The surface covered by the binder consisted of aromatic and basic side chains on several loops and an adjoining stretch of helix. It belonged to a tyrosine specific protein phosphatases domain-containing protein from Pseudomonadota, and the binder was a 122-residue nanobody. All structures and binding effects described here were computed, not measured.

Target sequence: MGGVILPTRLLHKTSMTAERNPRWASVVDRSGNLHRMTDSLYRSEQPLKGHIDLLKSLGVATVISFRAFHSDWRLLEEAAMRRHRIPMHTWRIRDREVEEALRHIRTAETYGAVLIHCQHGADRTGLVSAMYRMVYQGWSKEEALDELLHGGYGFHSIWKNIPHYIERLDLAAFRERLAASPAS

Starting nanobody, numbered sequentially rather than by an antibody scheme: QVQLVETGGGLVQAGGSLRLSCAASGNISSIDVFGWYRQAPGKQRELVAAIPGNGSTEYADSVQGRFTISRDNAKNAVYLQMNSLTPEDTAVYFCNAIRFVETPDTGLEEYWGQGTQVTVSS

Co-folded model of the target and the binder:
Amino acid sequence: MGGVILPTRLLHKTSMTAERNPRWASVVDRSGNLHRMTDSLYRSEQPLKGHIDLLKSLGVATVISFRAFHSDWRLLEEAAMRRHRIPMHTWRIRDREVEEALRHIRTAETYGAVLIHCQHGADRTGLVSAMYRMVYQGWSKEEALDELLHGGYGFHSIWKNIPHYIERLDLAAFRERLAASPAS
Amino acid sequence: QVQLVETGGGLVQAGGSLRLSCAASGNISSIDVFGWYRQAPGKQRELVAAIPGNGSTEYADSVQGRFTISRDNAKNAVYLQMNSLTPEDTAVYFCNAIRFVETPDTGLEEYWGQGTQVTVSS
Repeated sequence: MGGVILPTRLLHKTSMTAERNPRWASVVDRSGNLHRMTDSLYRSEQPLKGHIDLLKSLGVATVISFRAFHSDWRLLEEAAMRRHRIPMHTWRIRDREVEEALRHIRTAETYGAVLIHCQHGADRTGLVSAMYRMVYQGWSKEEALDELLHGGYGFHSIWKNIPHYIERLDLAAFRERLAASPAS
Repeated sequence: QVQLVETGGGLVQAGGSLRLSCAASGNISSIDVFGWYRQAPGKQRELVAAIPGNGSTEYADSVQGRFTISRDNAKNAVYLQMNSLTPEDTAVYFCNAIRFVETPDTGLEEYWGQGTQVTVSS
């Protein structure tokens, strides 16, 4: 017997690889990579004009973009949605950008549902989603990484810096900084 | 020690074209992300275009459709073809290179060129 006995958790996960983890953001609209993380939080790729009516019907009142170059202003100006932009470069994630994103999501959720997005809805959006899970919902790094990498959002493996960011994170120190600097 | 050297800058009339080149030299393996940044007088440095190793590209809105970034992985080089230039494109252009590394702090090494002047006359 040269095999390794898999833990019950790993065997359960392996035997259910055809089933999506029910804790992961649920599919709302595949054409926009739109998923529901919580009753008040959605994630997607770059929304287009054809996506606006669905977002409004879901109660989305605020859109937060992580794109460094693209602006949602023309798209969202006529939609009467609140909009906020936190430019991030996928190859260089900074603590201040992630802290700002988490604070603004929390503040924006007091006004209605929130959409977060980047270009593909997978890499920068995936990182902020994982951080939201860990910081506000108490998920472990392993659980948050599993959703980021395997949740079907299209994470691009070239971005080795993104899993590394989560793996190296001192979560307690991060929470302390977040609590000390309220949203402006 | 890695050095980035930009070439191809200069003076050009509006509507003209320039091609910038940048090669990474020194003791370095492949570059994960190349980028071109620019800084006009009195403005902050801004990203113009980026190209990761898989070849997907990103462009600033102000240059979309006019500029093309490309890379040669064998030479560790990146290029910026700039067409339909306008005086608003006048700036110092900087080559940027990023390599992902497993370190305890940032997980990346970043390198900058000295810059090359592009001047577009009206």

At the outset, binder V33, L47, A50, I98 and F100 surrounded target W91, CDR2 lay against target F69, I158 and W159, and CDR3 reached target R92, H164 and R168. Each variant was made from the running best, initially this design.

## T106Y and E110D

T106Y with E110D, both in CDR3, was predicted to render the binder far less sticky toward the target. T106 had grazed target H164, and E110 had formed a salt bridge with target R92. The variant could not be placed reliably, so its contacts offered no explanation.

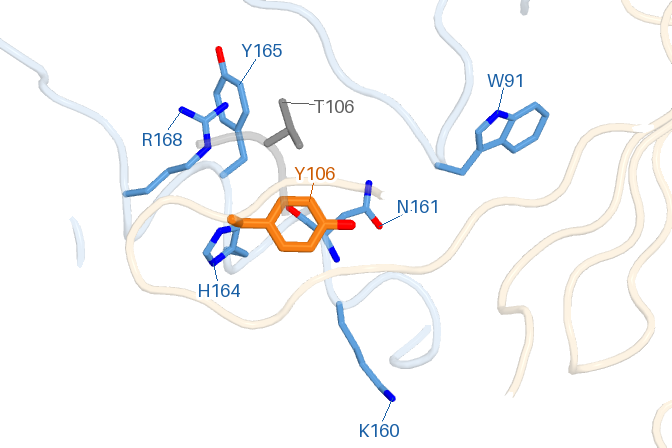
T106Y overlaid on the earlier pose, with the old side chain gray, the new one orange and target residues, including H164 and Y165, blue. Throughout, dashed lines are the polar contacts of just the one model drawn; the discussion ignores those that don't recur across predictions.

## N96D and F100S

The N96D/F100S variant engaged the target far less strongly in the model than the running best did. In CDR3, N96 had only brushed target R92, whereas F100 had rested on target W91, W159 and N161. No dependable pose emerged, plausibly because serine could not fill the space left by the ring.

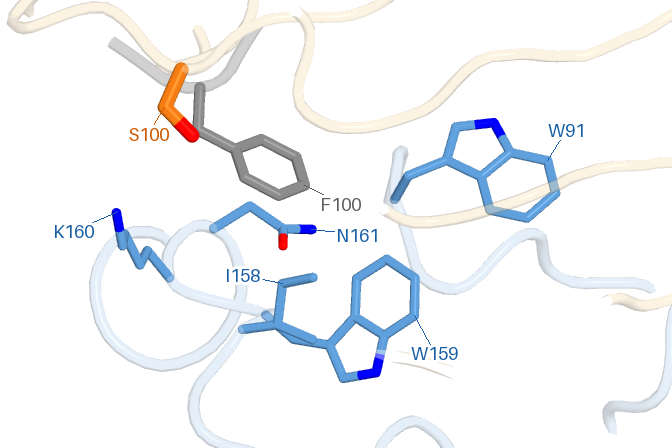
F100S overlaid on the earlier pose, near target W91, W159 and N161.

## I28T, P52L and E110D

Calculations indicated that I28T, P52L and E110D together strongly disfavored complex formation. I28 in CDR1 had lacked a stable contact, P52 in CDR2 had leaned on target W159, and E110 had paired with target R92. The new arrangement was uncertain, and no single mutation could be blamed.

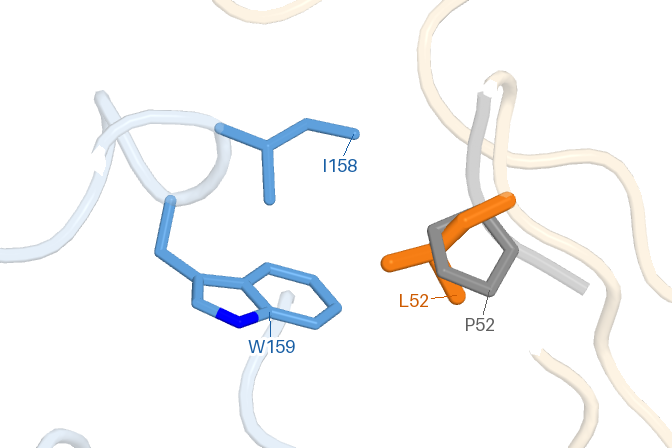
P52L beside target I158 and W159.

## F100M and L108V

Upon F100M and L108V, the complex was predicted to form less readily. Methionine preserved the packing on target W91, W159 and N161, but the shorter valine left target R92 and only skimmed W91 and N161. Either the missing ring or the reduced reach could have accounted for the loss.

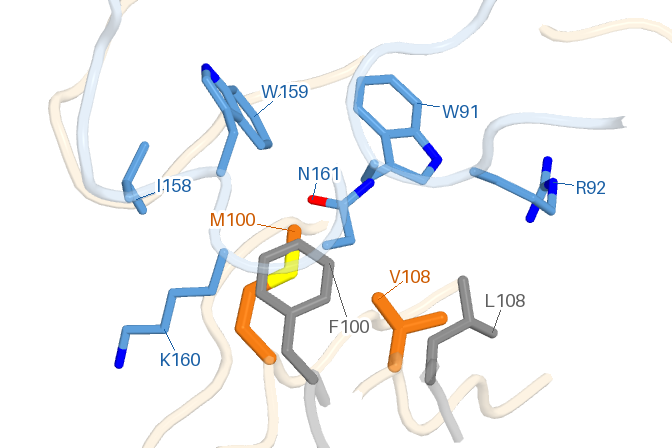
F100M and L108V with target W91, R92, W159 and N161.

## P104V and E110P

The computed outcome of P104V with E110P was a large loss of engagement. P104 in CDR3 had scarcely met target R168, while E110 had supplied a charged partner for target R92. No reliable pose was found; proline, which is uncharged and restricts the backbone, may have been a poor substitute for glutamate.

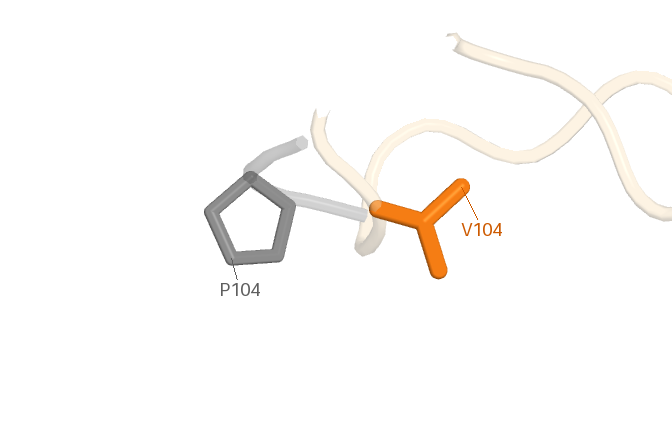
P104V overlaid on the earlier pose, with no target residue near enough to draw.

## N54I and I98F

N54I with I98F left the modelled binder much less adherent. N54 in CDR2 had lain against target I158, and I98 in CDR3 against target W91. A phenyl ring may have overcrowded the tryptophan's surroundings, although no trustworthy structure was available to confirm this.

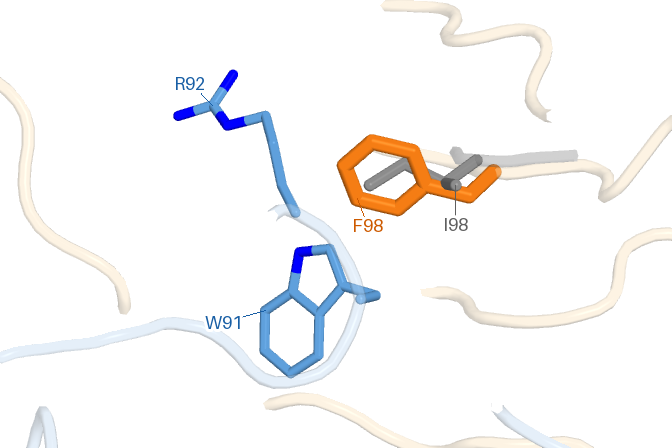
I98F beside target W91 and R92.

## A50V, G53Q and N54A

The CDR2 variant A50V/G53Q/N54A was predicted to engage about as strongly as the running best, and was not retained. V50 still packed against target W91, Q53 remained marginal to target I158, and A54 touched I158 more lightly than asparagine had. These changes were apparently tolerated, or offset one another.

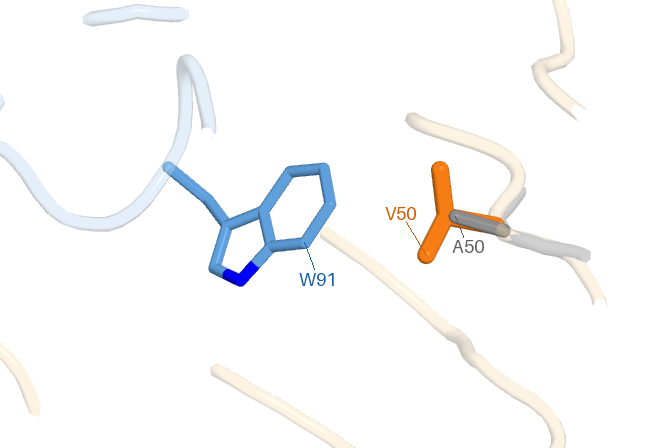
A50V beside target W91.

## Y59F, P104Q and G107R

By calculation, Y59F, P104Q and G107R weighed heavily against complex formation. The original residues had made only glancing contact with target F69, R168 and H164, respectively, yet the variant had no well-defined pose. One possibility was that CDR3 depended on the small size or backbone freedom of G107.

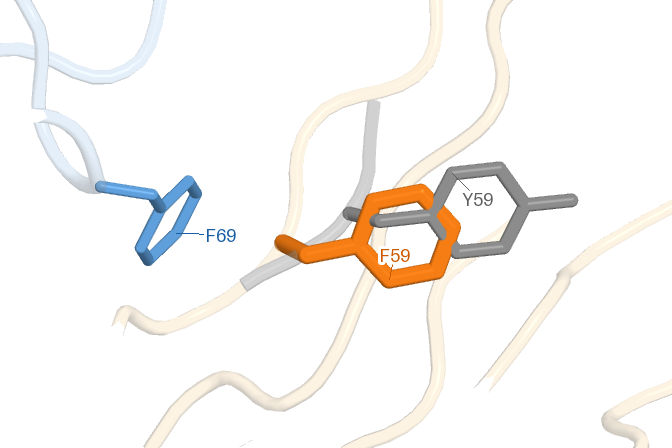
Y59F beside target F69.

## I98L and D105P

With I98L and D105P, the modelled complex formed less readily. Leucine maintained contact with target W91, but P105 lost the backbone hydrogen bond that D105 had made to target R168 and found no lasting partner. That bond may have mattered in this setting, as may the altered branching at position 98.

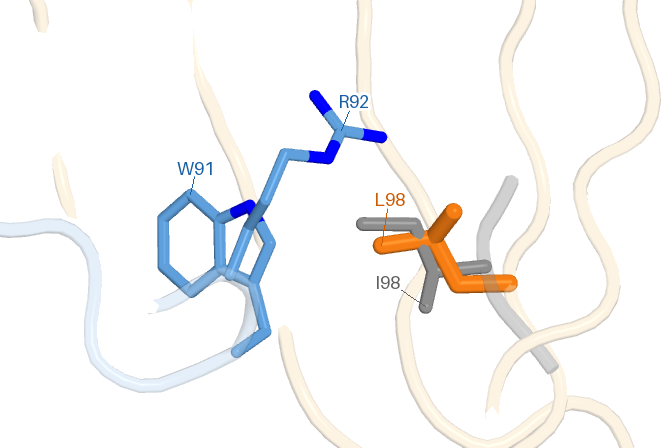
I98L beside target W91 and R92.

## T106V and E110D

The predicted result of T106V with E110D was a loss. D110 kept the salt bridge to target R92, so aspartate could reach it. However, V106 lost its light touch on target H164, and binder D105 no longer hydrogen-bonded to target R168. New contacts from binder D61 to target F69, H70 and S71 evidently did not compensate.

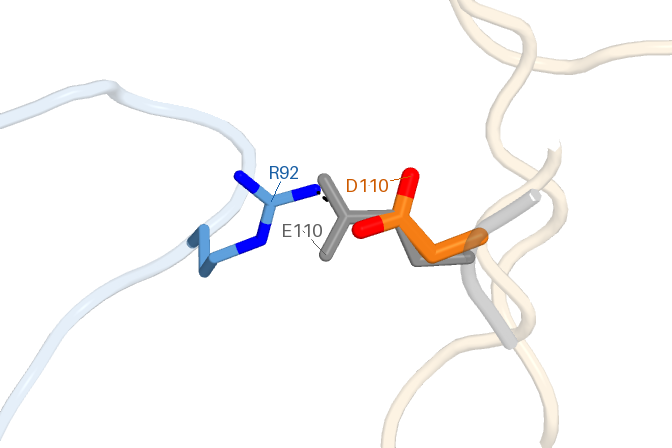
E110D beside target R92.

## P52M, P104A and T106Y

P52M, P104A and T106Y rendered the binder stickier in the prediction, and this variant became the running best. M52 still lay on target W159, and A104 stayed peripheral to target R168. Whereas threonine had grazed target H164, Y106 packed against target R94, D95 and Y165. Binder I98 moved from target W91 to R92, binder D105 exchanged its backbone hydrogen bond to target R168 for a salt bridge, and binder E102 approached the like-charged target E167.

The broad tyrosine ring was a plausible contributor, though it was not tested alone. Its earlier failure alongside E110D suggested that the accompanying mutations mattered.

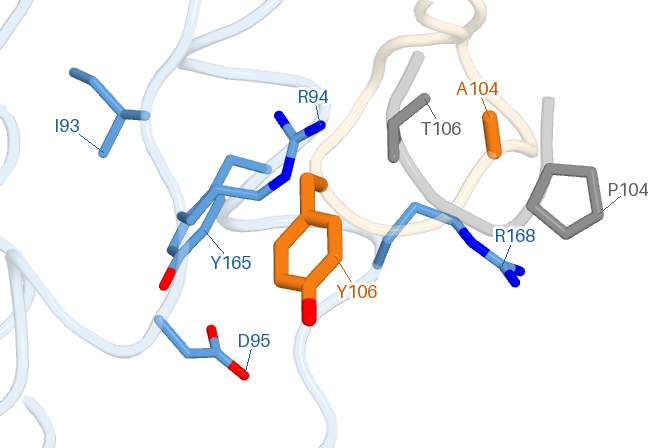
T106Y and P104A with target R94, D95, Y165 and R168.

## N54L and F100P

The N54L/F100P variant showed far weaker computed engagement than the new running best. N54 had contacted target I158, and F100 had spanned target W91, W159, K160 and N161. As with serine at position 100, no credible pose remained, consistent with a need for a large hydrophobic side chain there.

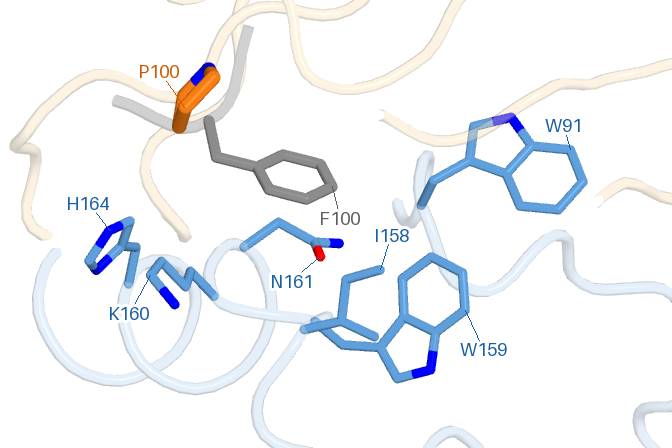
F100P overlaid on the earlier pose, near target W91, W159, K160 and N161.

## I98L and L108F

Modelling indicated that I98L with L108F greatly disfavored association. Both original side chains had packed against target R92, and their replacements could not be located with confidence. Reshaping both may have spoiled the fit around the arginine.

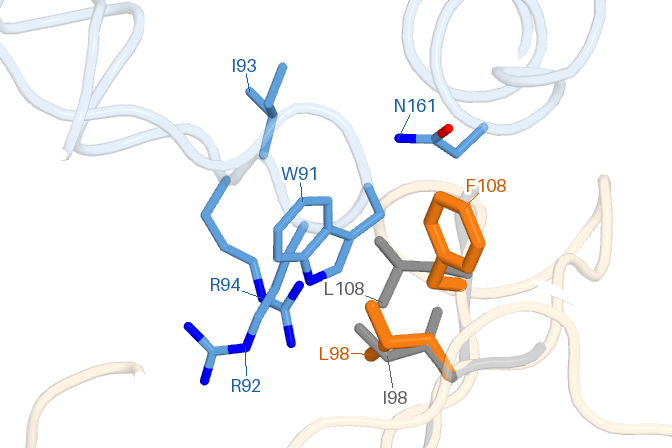
L108F and I98L overlaid on the earlier pose, near target W91, R92 and R94.

## F100P and G107R

After F100P and G107R, the complex was expected to form far less readily. The pair removed the ring lying on target W91 and W159 and put a long, charged chain where glycine had skirted target N161, H164 and Y165. Either change could have explained the unresolved pose.

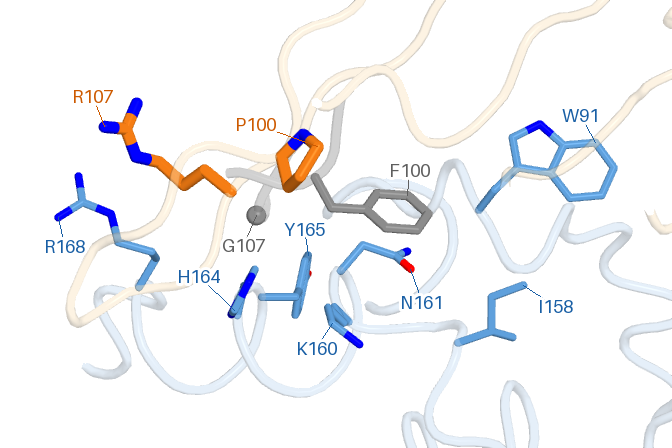
F100P and G107R overlaid on the earlier pose, near target W91, N161, H164 and Y165.

## E102L and G107Y

E102L with G107Y brought a large loss in predicted engagement. L102 removed the like-charge pairing with target E167 and packed on target K160 and H164. Y107, replacing a lightly contacting glycine, pressed on target N161 and hydrogen-bonded to the backbone of target I93.

The pose shifted, however. Binder T103 lost its backbone hydrogen bond to target R168, binder I98 returned from target R92 to W91, and binder E58 left target W91 and formed a salt bridge with R124. The added bulk seemed to have won local contacts at the expense of the overall fit.

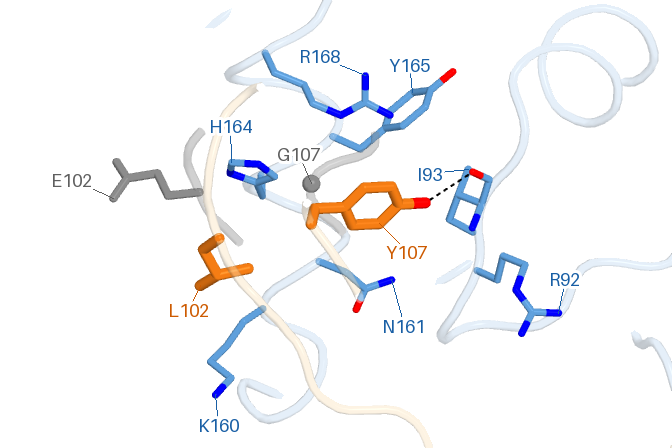
E102L and G107Y with target I93, K160, N161 and H164.

## Y106H and G107A

Y106H with G107A made the binder far less sticky in the calculations. Histidine replaced the larger ring that had covered target R94, D95 and Y165, and alanine added a methyl group near target N161, H164 and Y165. The pose was indeterminate. Every replacement of G107 had fared badly, although each had come with other mutations.

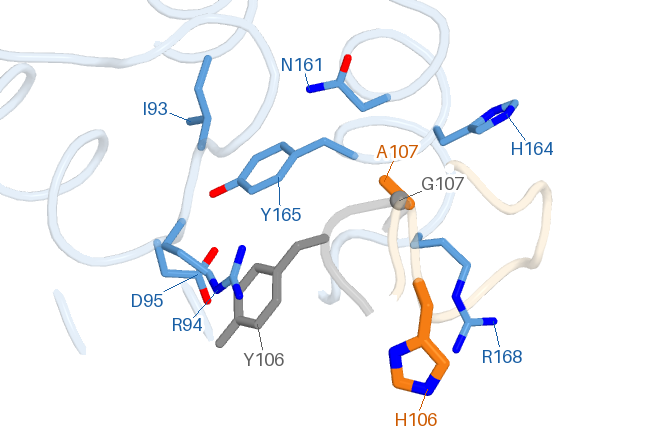
Y106H and G107A overlaid on the earlier pose, near target R94, D95, N161 and Y165.

## E102R and D105P

The E102R/D105P variant was predicted to engage more strongly than the running best, and replaced it. R102 retained the packing on target H164 and turned a like-charge encounter with target E167 into a salt bridge. P105 gave up the salt bridge to target R168, and binder E110 lost its packing against target R92. The charge reversal was the likelier source of the gain, but it was not isolated.

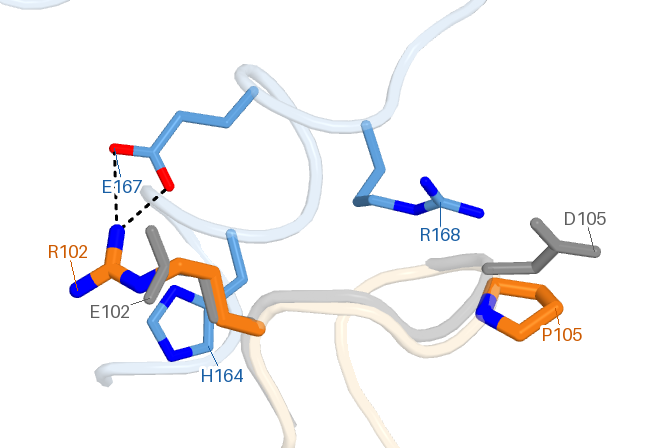
E102R and D105P with target H164, E167 and R168.

## E58F and T103G

Calculations indicated that E58F with T103G favored complex formation, and both were kept. In CDR2, E58 had rested on target F69 and W91, whereas F58 lay against target W91 and W159. G103 preserved the hydrogen bond to target R168, which required only backbone. A phenyl ring probably suited the two tryptophans better than a carboxylate, although glycine may also have eased the CDR3 conformation.

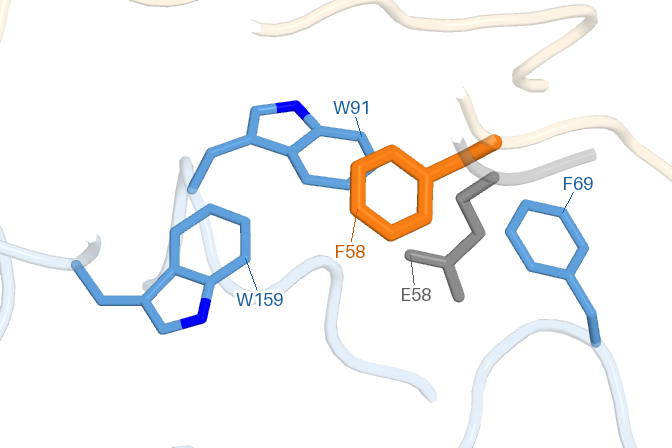
E58F with target F69, W91 and W159.

## The resulting interface

The best design overall carried P52M, E58F, E102R, T103G, P104A, D105P and T106Y. Its interface was modelled with confidence, and its predicted engagement was far better than that of the starting nanobody.

Final sequence: QVQLVETGGGLVQAGGSLRLSCAASGNISSIDVFGWYRQAPGKQRELVAAIMGNGSTFYADSVQGRFTISRDNAKNAVYLQMNSLTPEDTAVYFCNAIRFVRGAPYGLEEYWGQGTQVTVSS

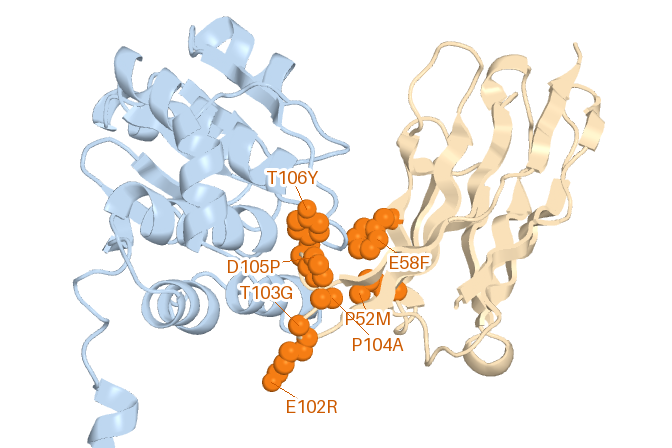
The whole final complex, with the target pale blue, the binder pale orange and side chains that differ from the start as orange spheres.

The predictions favored a hydrophobic cover over target W91 and W159, supplied by binder V33, L47, A50, M52, F58 and F100, with aromatic rings at 58 and 100. Framework L47 and A60 extended it to target F69. In CDR3, they favored aliphatic I98 and L108 against target R92, a tyrosine at 106 against target R94, D95 and Y165, and a backbone hydrogen bond from position 103 to target R168. Complementary charges completed the site, with binder R102 facing target E167 and binder E110 facing target R92 and R94.

Because mutations always came in combination, the changes to avoid were inferences: removing the ring of F100, enlarging G107, reshaping I98 or L108, and shortening or neutralizing E110. The designs with the best predicted binding preserved those residues while adding aromatic packing and matched charge around them.